Changing a nanobody against a Terrabacteria methyltransferase

Target, a methyltransferase from the Terrabacteria group, possibly a single domain: MNNKVCVDLIVPSVEERYNVFIPVNKKTIEIIFLLNKAINDMTDGNFLISEHLSLINADTGAIYNVDNTFLENKILNGTKLILL

Starting nanobody, numbered sequentially along the chain: QVQLVETGGGLVQAGGSLRLSCAASGNVFTPVLMGWFRQAPGKQRELVAAITKNGGEIYADSVKGRFTISRDNTKGSVYLQMNSLKPEDTAVYYCAAFNFTSDYSYFQYWGRGTQVTVSS

Structure prediction before any mutation:
């Protein structure tokens, strides 16, 4: 069983799109925190850090439960995600 | 071909209310997400509120309880009701729509913005 998924992450506030590998057994809120840090670093500290970002399925519009793991949210390889 | 046009901005006193409207022109489409972003001078653009095609609502913490987003599918419009306005809400407000095509191309559509100014 793969313990990571590769997802297509869209970040509208910086108008960027990334391919990222995410461990399926971490809670979504932990993943969002790590992504927020990574994006802030990549934008040289000028990215507005928000305390409560949301993760949304770009195909269905579903807002993921942040207390679930990626596995529990059924996020698979190739899933398109929007981080706001 | 899709153009987003914002209306409803203006000058209002603190404690007042405004309602922003955003309409898509051109071909009809159903974006997965529509919303409002704002940018004050010298600040980064920030999310205000968003609504998914399934009706899910997302709010920035700074506006939760004061602003309400809604969507009119019959008109292809999105609205932002802004109550209890504060001077820190002063910004240019942008309507945005986000979608994917069947070939996995991603599109962001942005309006030209409407100014909201809240005087103390």
């Amino acid at each position: 069983m793969n313990n990571k998924v590769c997802v297509d992450l869209i970040v509208p506030s910086v108008e960027e799109r990334y391919n990222v590998f995410i461990p399926v057994n971490k809670k979504t809120i932990e993943i969002i925190f790590l992504l927020n840090k990574a994006i802030n670093d990549m934008t040289d500290g000028n990215f507005l850090i928000s305390e409560h970002l949301s993760l949304i399925n770009a195909d269905t519009g579903a807002i993921y439960n942040v207390d679930n793991t990626f596995l529990e949210n059924k996020i698979l390889n190739g899933t398109k995600l929007i981080l706001l | 071909q899709v153009q987003l046009v914002e209306t409803g901005g203006g000058l209002v006193q603190a404690g007042g209310s405004l309602r922003l409207s955003c309409a898509a022109s051109g071909n009809v489409f159903t974006p997965v997400l529509m919303g409002w972003f704002r940018q004050a001078p010298g600040k980064q653009r920030e999310l205000v509120a968003a609504i998914t095609k399934n009706g899910g609502e997302i709010y920035a913490d700074s506006v939760k309880g004061r602003f309400t987003i809604s969507r009119d599918n019959t008109k292809g419009s999105v609205y932002l009701q802004m109550n209890s306005l504060k001077p820190e809400d002063t910004a240019v407000y942008y309507c945005a729509a986000f979608n994917f095509t069947s070939d996995y191309s991603y599109f962001q559509y942005w309006g030209r913005g409407t100014q909201v100014t809240v005087s103390s």

All structures and effects described here are a model's predictions, unverified by experiment.

1. In the binder, CDR2 residue T52 touches target G61 and I63, while CDR3 residue Y104 hydrogen-bonds through its backbone to target R17. Do T52N and Y104S together improve binding? Yes, predicted binding improves, and this candidate becomes the current lead. N52 keeps threonine's hydrogen bond to the G61 backbone but leaves I63, and S104 only grazes target K80. These contacts do not explain the gain, and neither change can be credited alone.

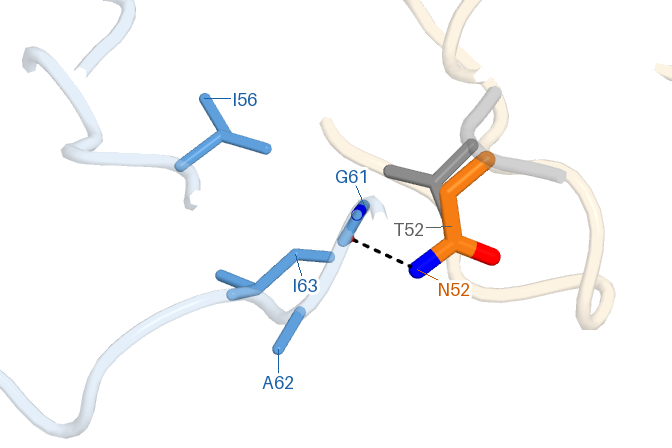
T52N beside target I56, G61, A62 and I63, with the old side chain gray, the new one orange and target residues blue. The close-ups each come from a single predicted structure, whose polar contacts are dashed; the text follows the consensus of the predictions, so the two can differ.

2. Binder V32, in CDR1, rests against target A58 and T60. Would ordering V32R give a better binder? No, a far worse one is predicted, so the current lead stays. The model cannot place this candidate with confidence. A long, charged arginine may fit poorly where a compact valine meets the target loop.

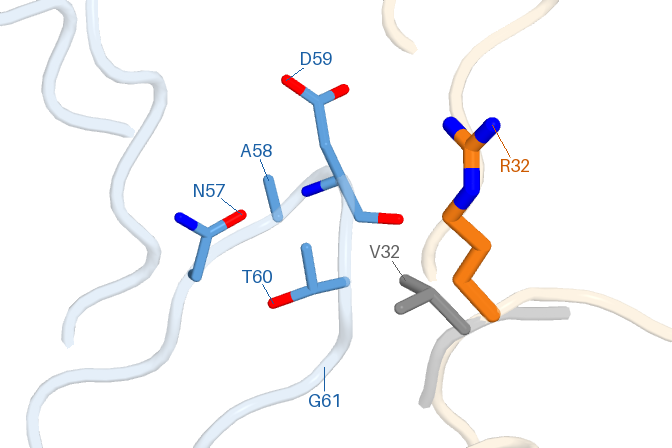
V32R beside target A58, D59 and T60.

3. Binder E57, in CDR2, only brushes target I63. Could E57A cost the binder some grip? No, the modelled grip stays about as before, and the change is not kept. Alanine is just as marginal a contact, which suggests that the glutamate's charge contributes little.

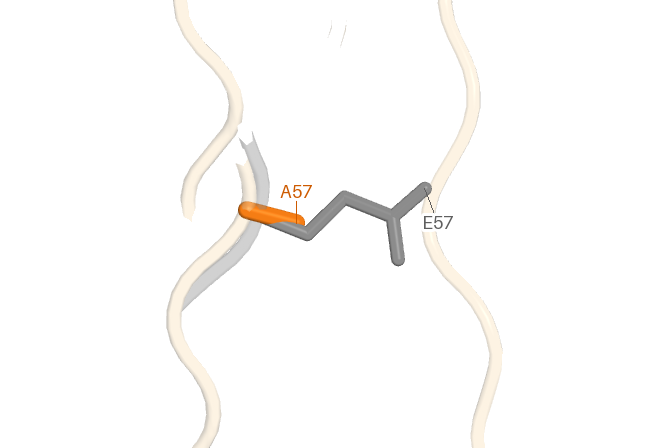
E57A, with no target residue close enough to draw.

4. Binder N52 hydrogen-bonds to the backbone of target G61, and Q108, in CDR3, to that of target P12. Do N52W and Q108R together strengthen or weaken the complex? They are predicted to weaken it, and both are dropped. The binder adopts a different pose, with W52 against target I10 and P12 and R108 bonded to the backbone of target H52. Either larger side chain could have upset the earlier arrangement.

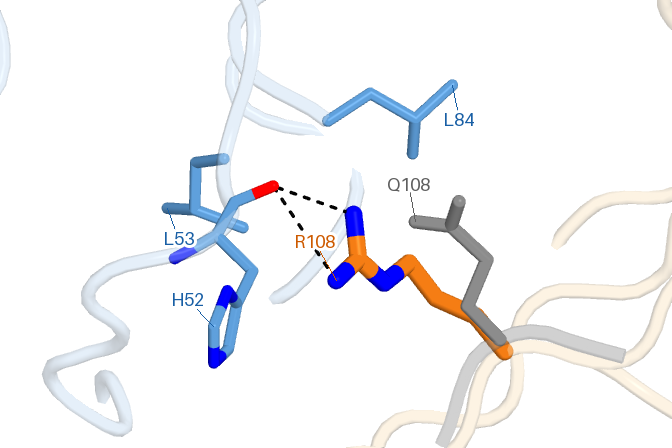
Q108R near target H52, L53 and L84, with the old binder overlaid on the new pose.

5. Binder G56, in CDR2, lies just within reach of target I63. Suppose someone swapped in G56R: would that be an upgrade? No, the model calls it a downgrade, and glycine stays. Arginine adds bulk and charge yet still hardly meets I63. Elsewhere, binder V32 loses target T60 while other contacts form, leaving the cause unclear.

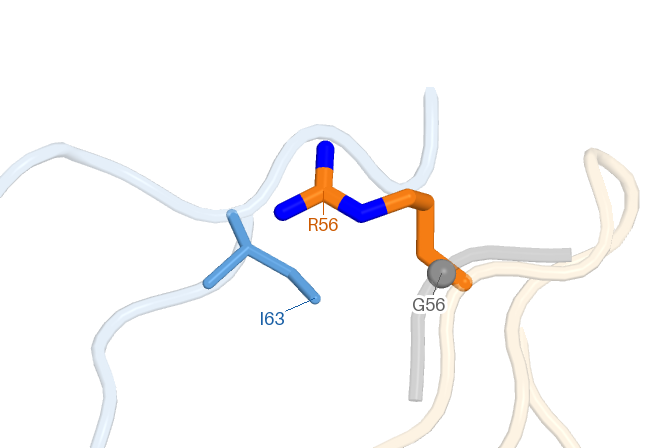
G56R beside target I63.

6. Binder I58, in CDR2, sits against target S54, I56 and I63. Compared with the current lead, does I58L bind better? No, computed binding declines, so isoleucine stays. Leucine reaches the same three residues. Its different branching may fit this largely hydrophobic patch less well, though the contacts alone do not show why.

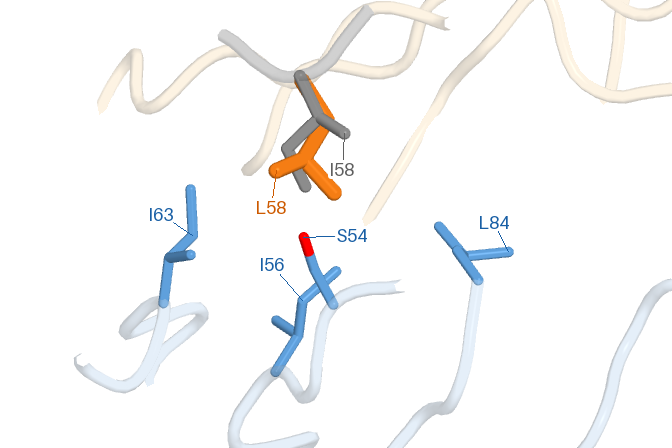
I58L among target S54, I56, I63 and L84.

7. Binder K53, in CDR2, leans on target T60. Would K53W be a better binder to order? No, it is predicted to be roughly equivalent and is not adopted. W53 hydrogen-bonds to the T60 backbone, but exchanging a positive charge for a large ring brings no net benefit, so the position seems permissive.

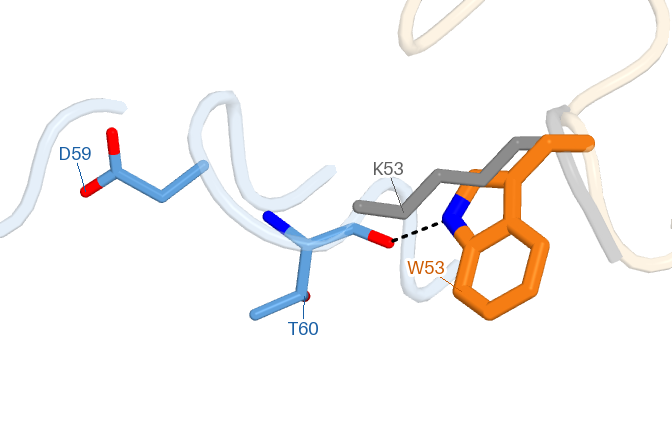
K53W beside target D59 and T60.

8. Binder I58 still occupies the patch formed by target S54, I56 and I63. Could I58W loosen the grip? Yes, the predicted grip loosens greatly, and the change is discarded. No reliable pose emerges. Tryptophan is hydrophobic too, but its double ring is probably too large for the space.

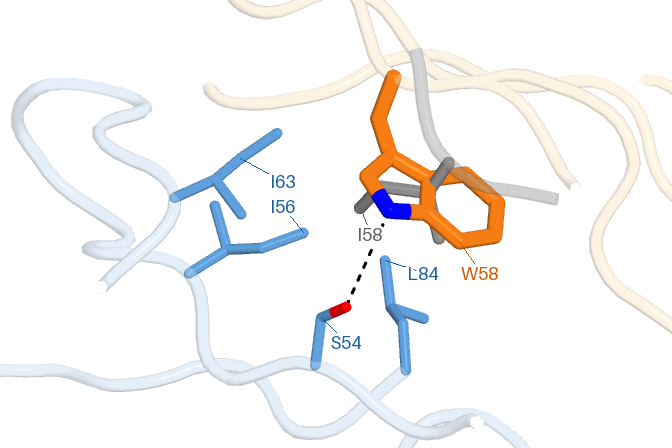
I58W among target S54, I56, I63 and L84.

9. Binder V32 contacts target A58 and T60, while binder G56 skims target I63. Do V32R and G56N together strengthen or weaken the complex? The modelled complex weakens, and neither is kept. This time there is a pose, with R32 touching target D59 and bonding to its backbone, and N56 hardly reaching I63. Arginine is the likelier cause, given how poorly it fares alone.

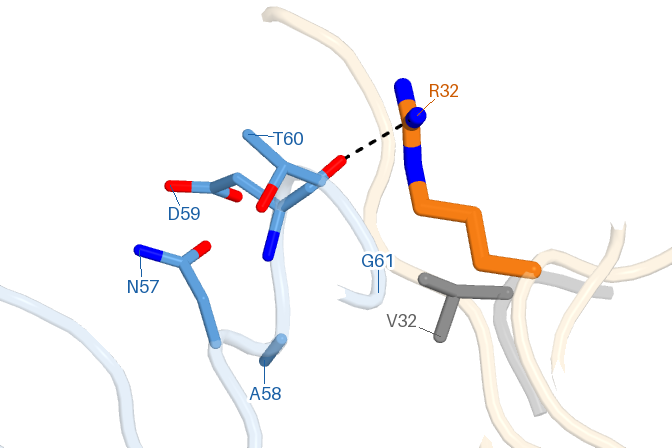
V32R near target N57, A58, D59, T60 and G61.

10. Binder I58 covers target S54, I56 and I63, and binder Q108 lies against target P12, bonded to its backbone. Would swapping in I58V and Q108L be an upgrade? No, the prediction is more of a wash, and the current lead stands. The shorter V58 loses I56, while L108 keeps touching P12 without the hydrogen bond. Those interactions may be dispensable, or new contacts, such as binder F37 with P12, may compensate.

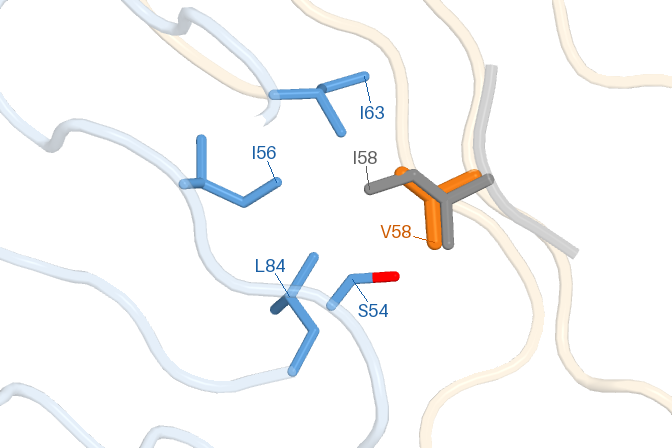
I58V among target S54, I56, I63 and L84.

11. Binder L33, in CDR1, meets target L84. Does L33Q improve on the current lead? No, predicted binding falls sharply, and leucine stays. The model finds no convincing placement. Glutamine probably puts a polar amide against a hydrophobic strand surface that offers it few hydrogen-bond partners.

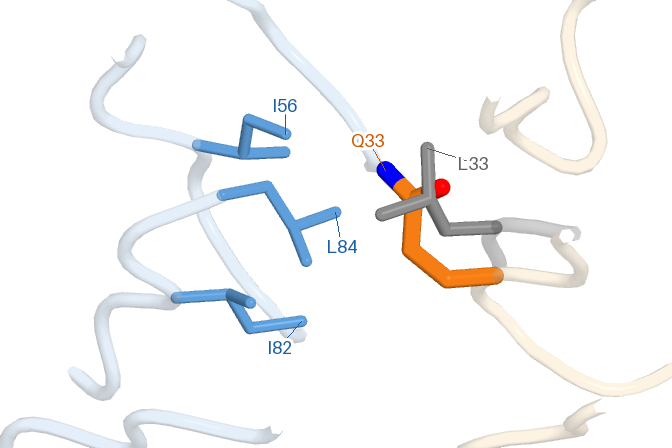
L33Q beside target I56, I82 and L84.

12. Binder K53 rests on target T60. Would ordering K53N give a better binder? Yes, a better one is predicted, and it becomes the current lead. N53 scarcely reaches T60, and binder V32 loses target A58, so the contacts do not account for the gain. Removing the charge seems insufficient as an explanation, since uncharged tryptophan makes no difference here; a shorter side chain may suit the loop.

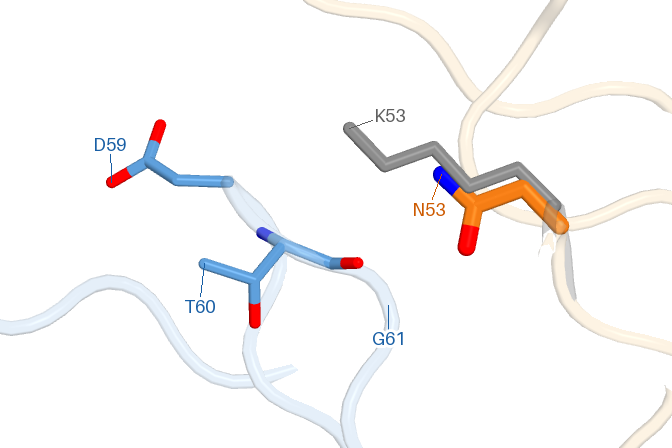
K53N near target D59, T60 and G61.

13. Binder G56 remains on the fringe of target I63. Could G56N, on its own, cost some grip? No, the computed grip is about the same, and glycine is retained. Asparagine also just brushes I63. This position apparently accepts a modest neutral side chain more readily than arginine, without profiting from it.

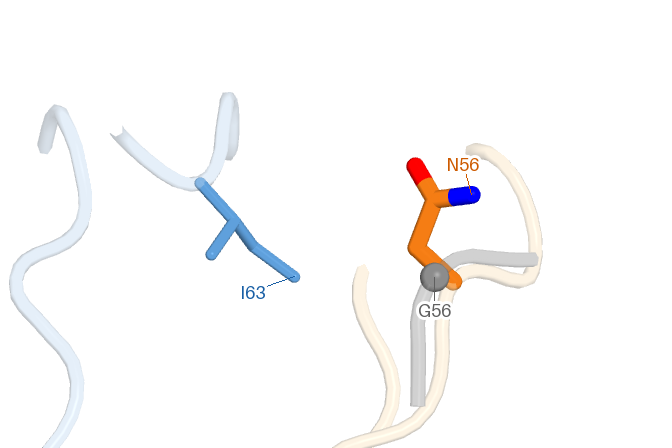
G56N beside target I63.

14. Binder F100, in CDR3, lies against target I10, A58 and K80. Does F100T strengthen or weaken the complex? It strengthens the predicted complex and is carried into the current lead. T100 hydrogen-bonds to the A58 backbone and touches target D59, while binder Y106 gains target I82. A small polar residue seems to match the loop's exposed backbone well enough to outweigh the lost aromatic packing.

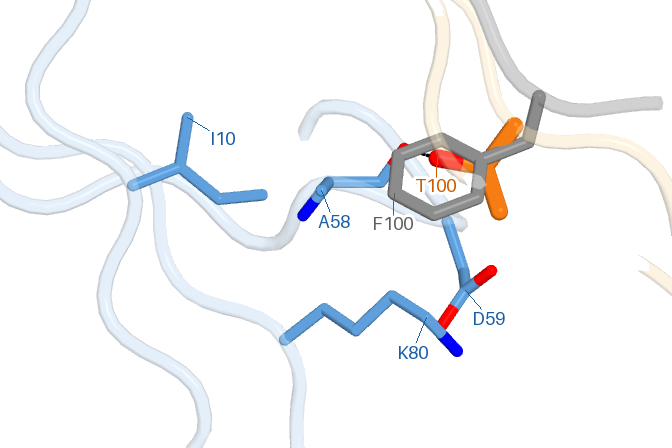
F100T among target I10, A58, D59 and K80.

15. Binder I58 touches target S54, I56 and I63, and F98, in CDR3, sits on target P12. Suppose I58V and F98I went in together: would that be an upgrade? No, a large downgrade is predicted, and both are left out. V58 loses S54, I98 meets target I82 instead of P12, and binder F37 and Y106 lose hydrophobic contacts. Aromatic rings pack well on proline, and I58V was tolerated in another pairing, so F98I is the stronger suspect, though it is not tested alone.

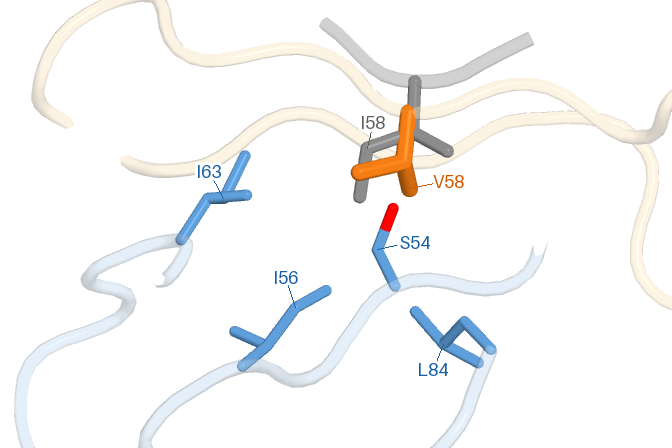
I58V beside target S54, I56, I63 and L84.

16. Binder Y106, in CDR3, covers target I10 and I82. Is binding improved with Y106W? No, it declines in the model, so tyrosine stays. W106 keeps both partners and adds target A58. However, binder framework residue D61 loses its hydrogen bond to target H52, and binder E46 comes near the like-charged target E51. The larger ring may shift the binder at the expense of distant contacts.

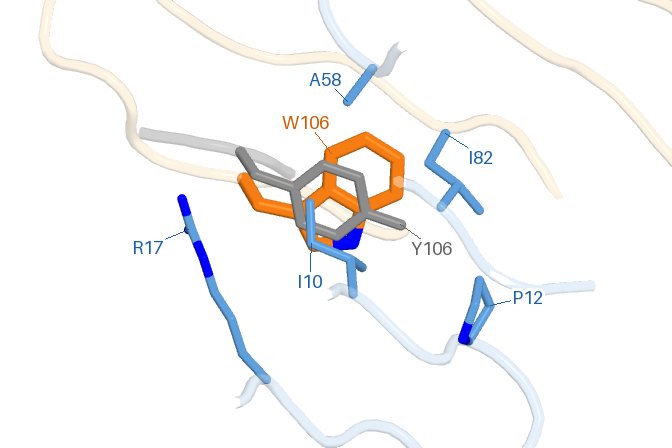
Y106W among target I10, P12, R17, A58 and I82.

17. Binder N52 sits against target G61, bonded to its backbone. Would N52Y be a better binder to order? No, it is predicted to be far worse and is not taken up. Its placement is too uncertain to read contacts from. An aromatic ring probably crowds this close approach to the loop, which is consistent with the earlier pair containing N52W.

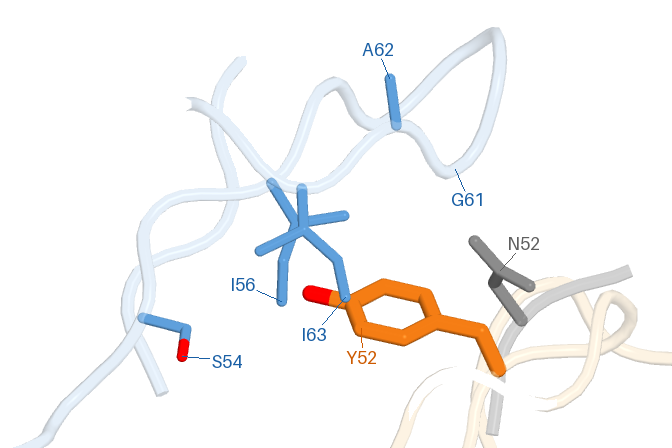
N52Y near target S54, I56, G61, A62 and I63.

The best design overall is candidate 14, carrying T52N, K53N, F100T and Y104S. It has a confidently modelled interface and is predicted to bind far better than the starting nanobody.

Final sequence: QVQLVETGGGLVQAGGSLRLSCAASGNVFTPVLMGWFRQAPGKQRELVAAINNNGGEIYADSVKGRFTISRDNTKGSVYLQMNSLKPEDTAVYYCAAFNTTSDSSYFQYWGRGTQVTVSS

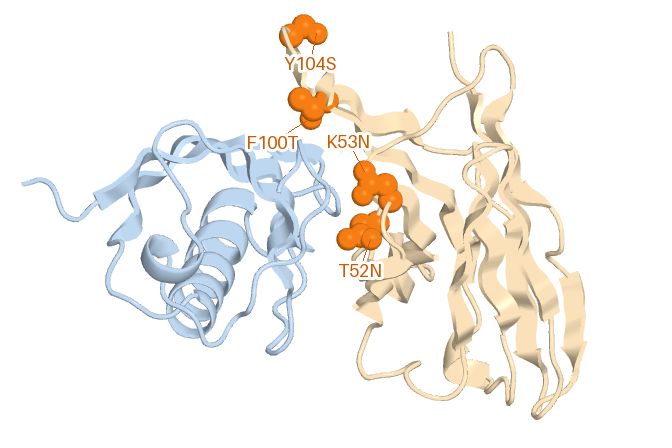
The whole final complex, with the target pale blue, the binder pale orange and side chains that differ from the start as orange spheres.

Against this target, the predictions favor well-fitted hydrophobic side chains over the strands: binder L33 on target I82 and L84, binder I58 on target S54, I56 and I63, and binder Y106 on target I10 and I82. Keeping binder F98 on target P12 also looks prudent. The framework adds contacts that no candidate tests directly, with binder F37 and L47 on target L84, R45 in a salt bridge with target E15, and D61 bonded to target H52.

Along the target loop from A58 to G61, the predictions favor compact binder residues: V32, N53, and the polar N52 and T100, which hydrogen-bond to its backbone. Binder positions 56 and 57 offer no gain in these candidates. The changes to avoid, by the same predictions, are arginine at binder position 32 or 56, polar glutamine at 33, large rings at 52 or 58, and even the conservative-looking I58L and Y106W.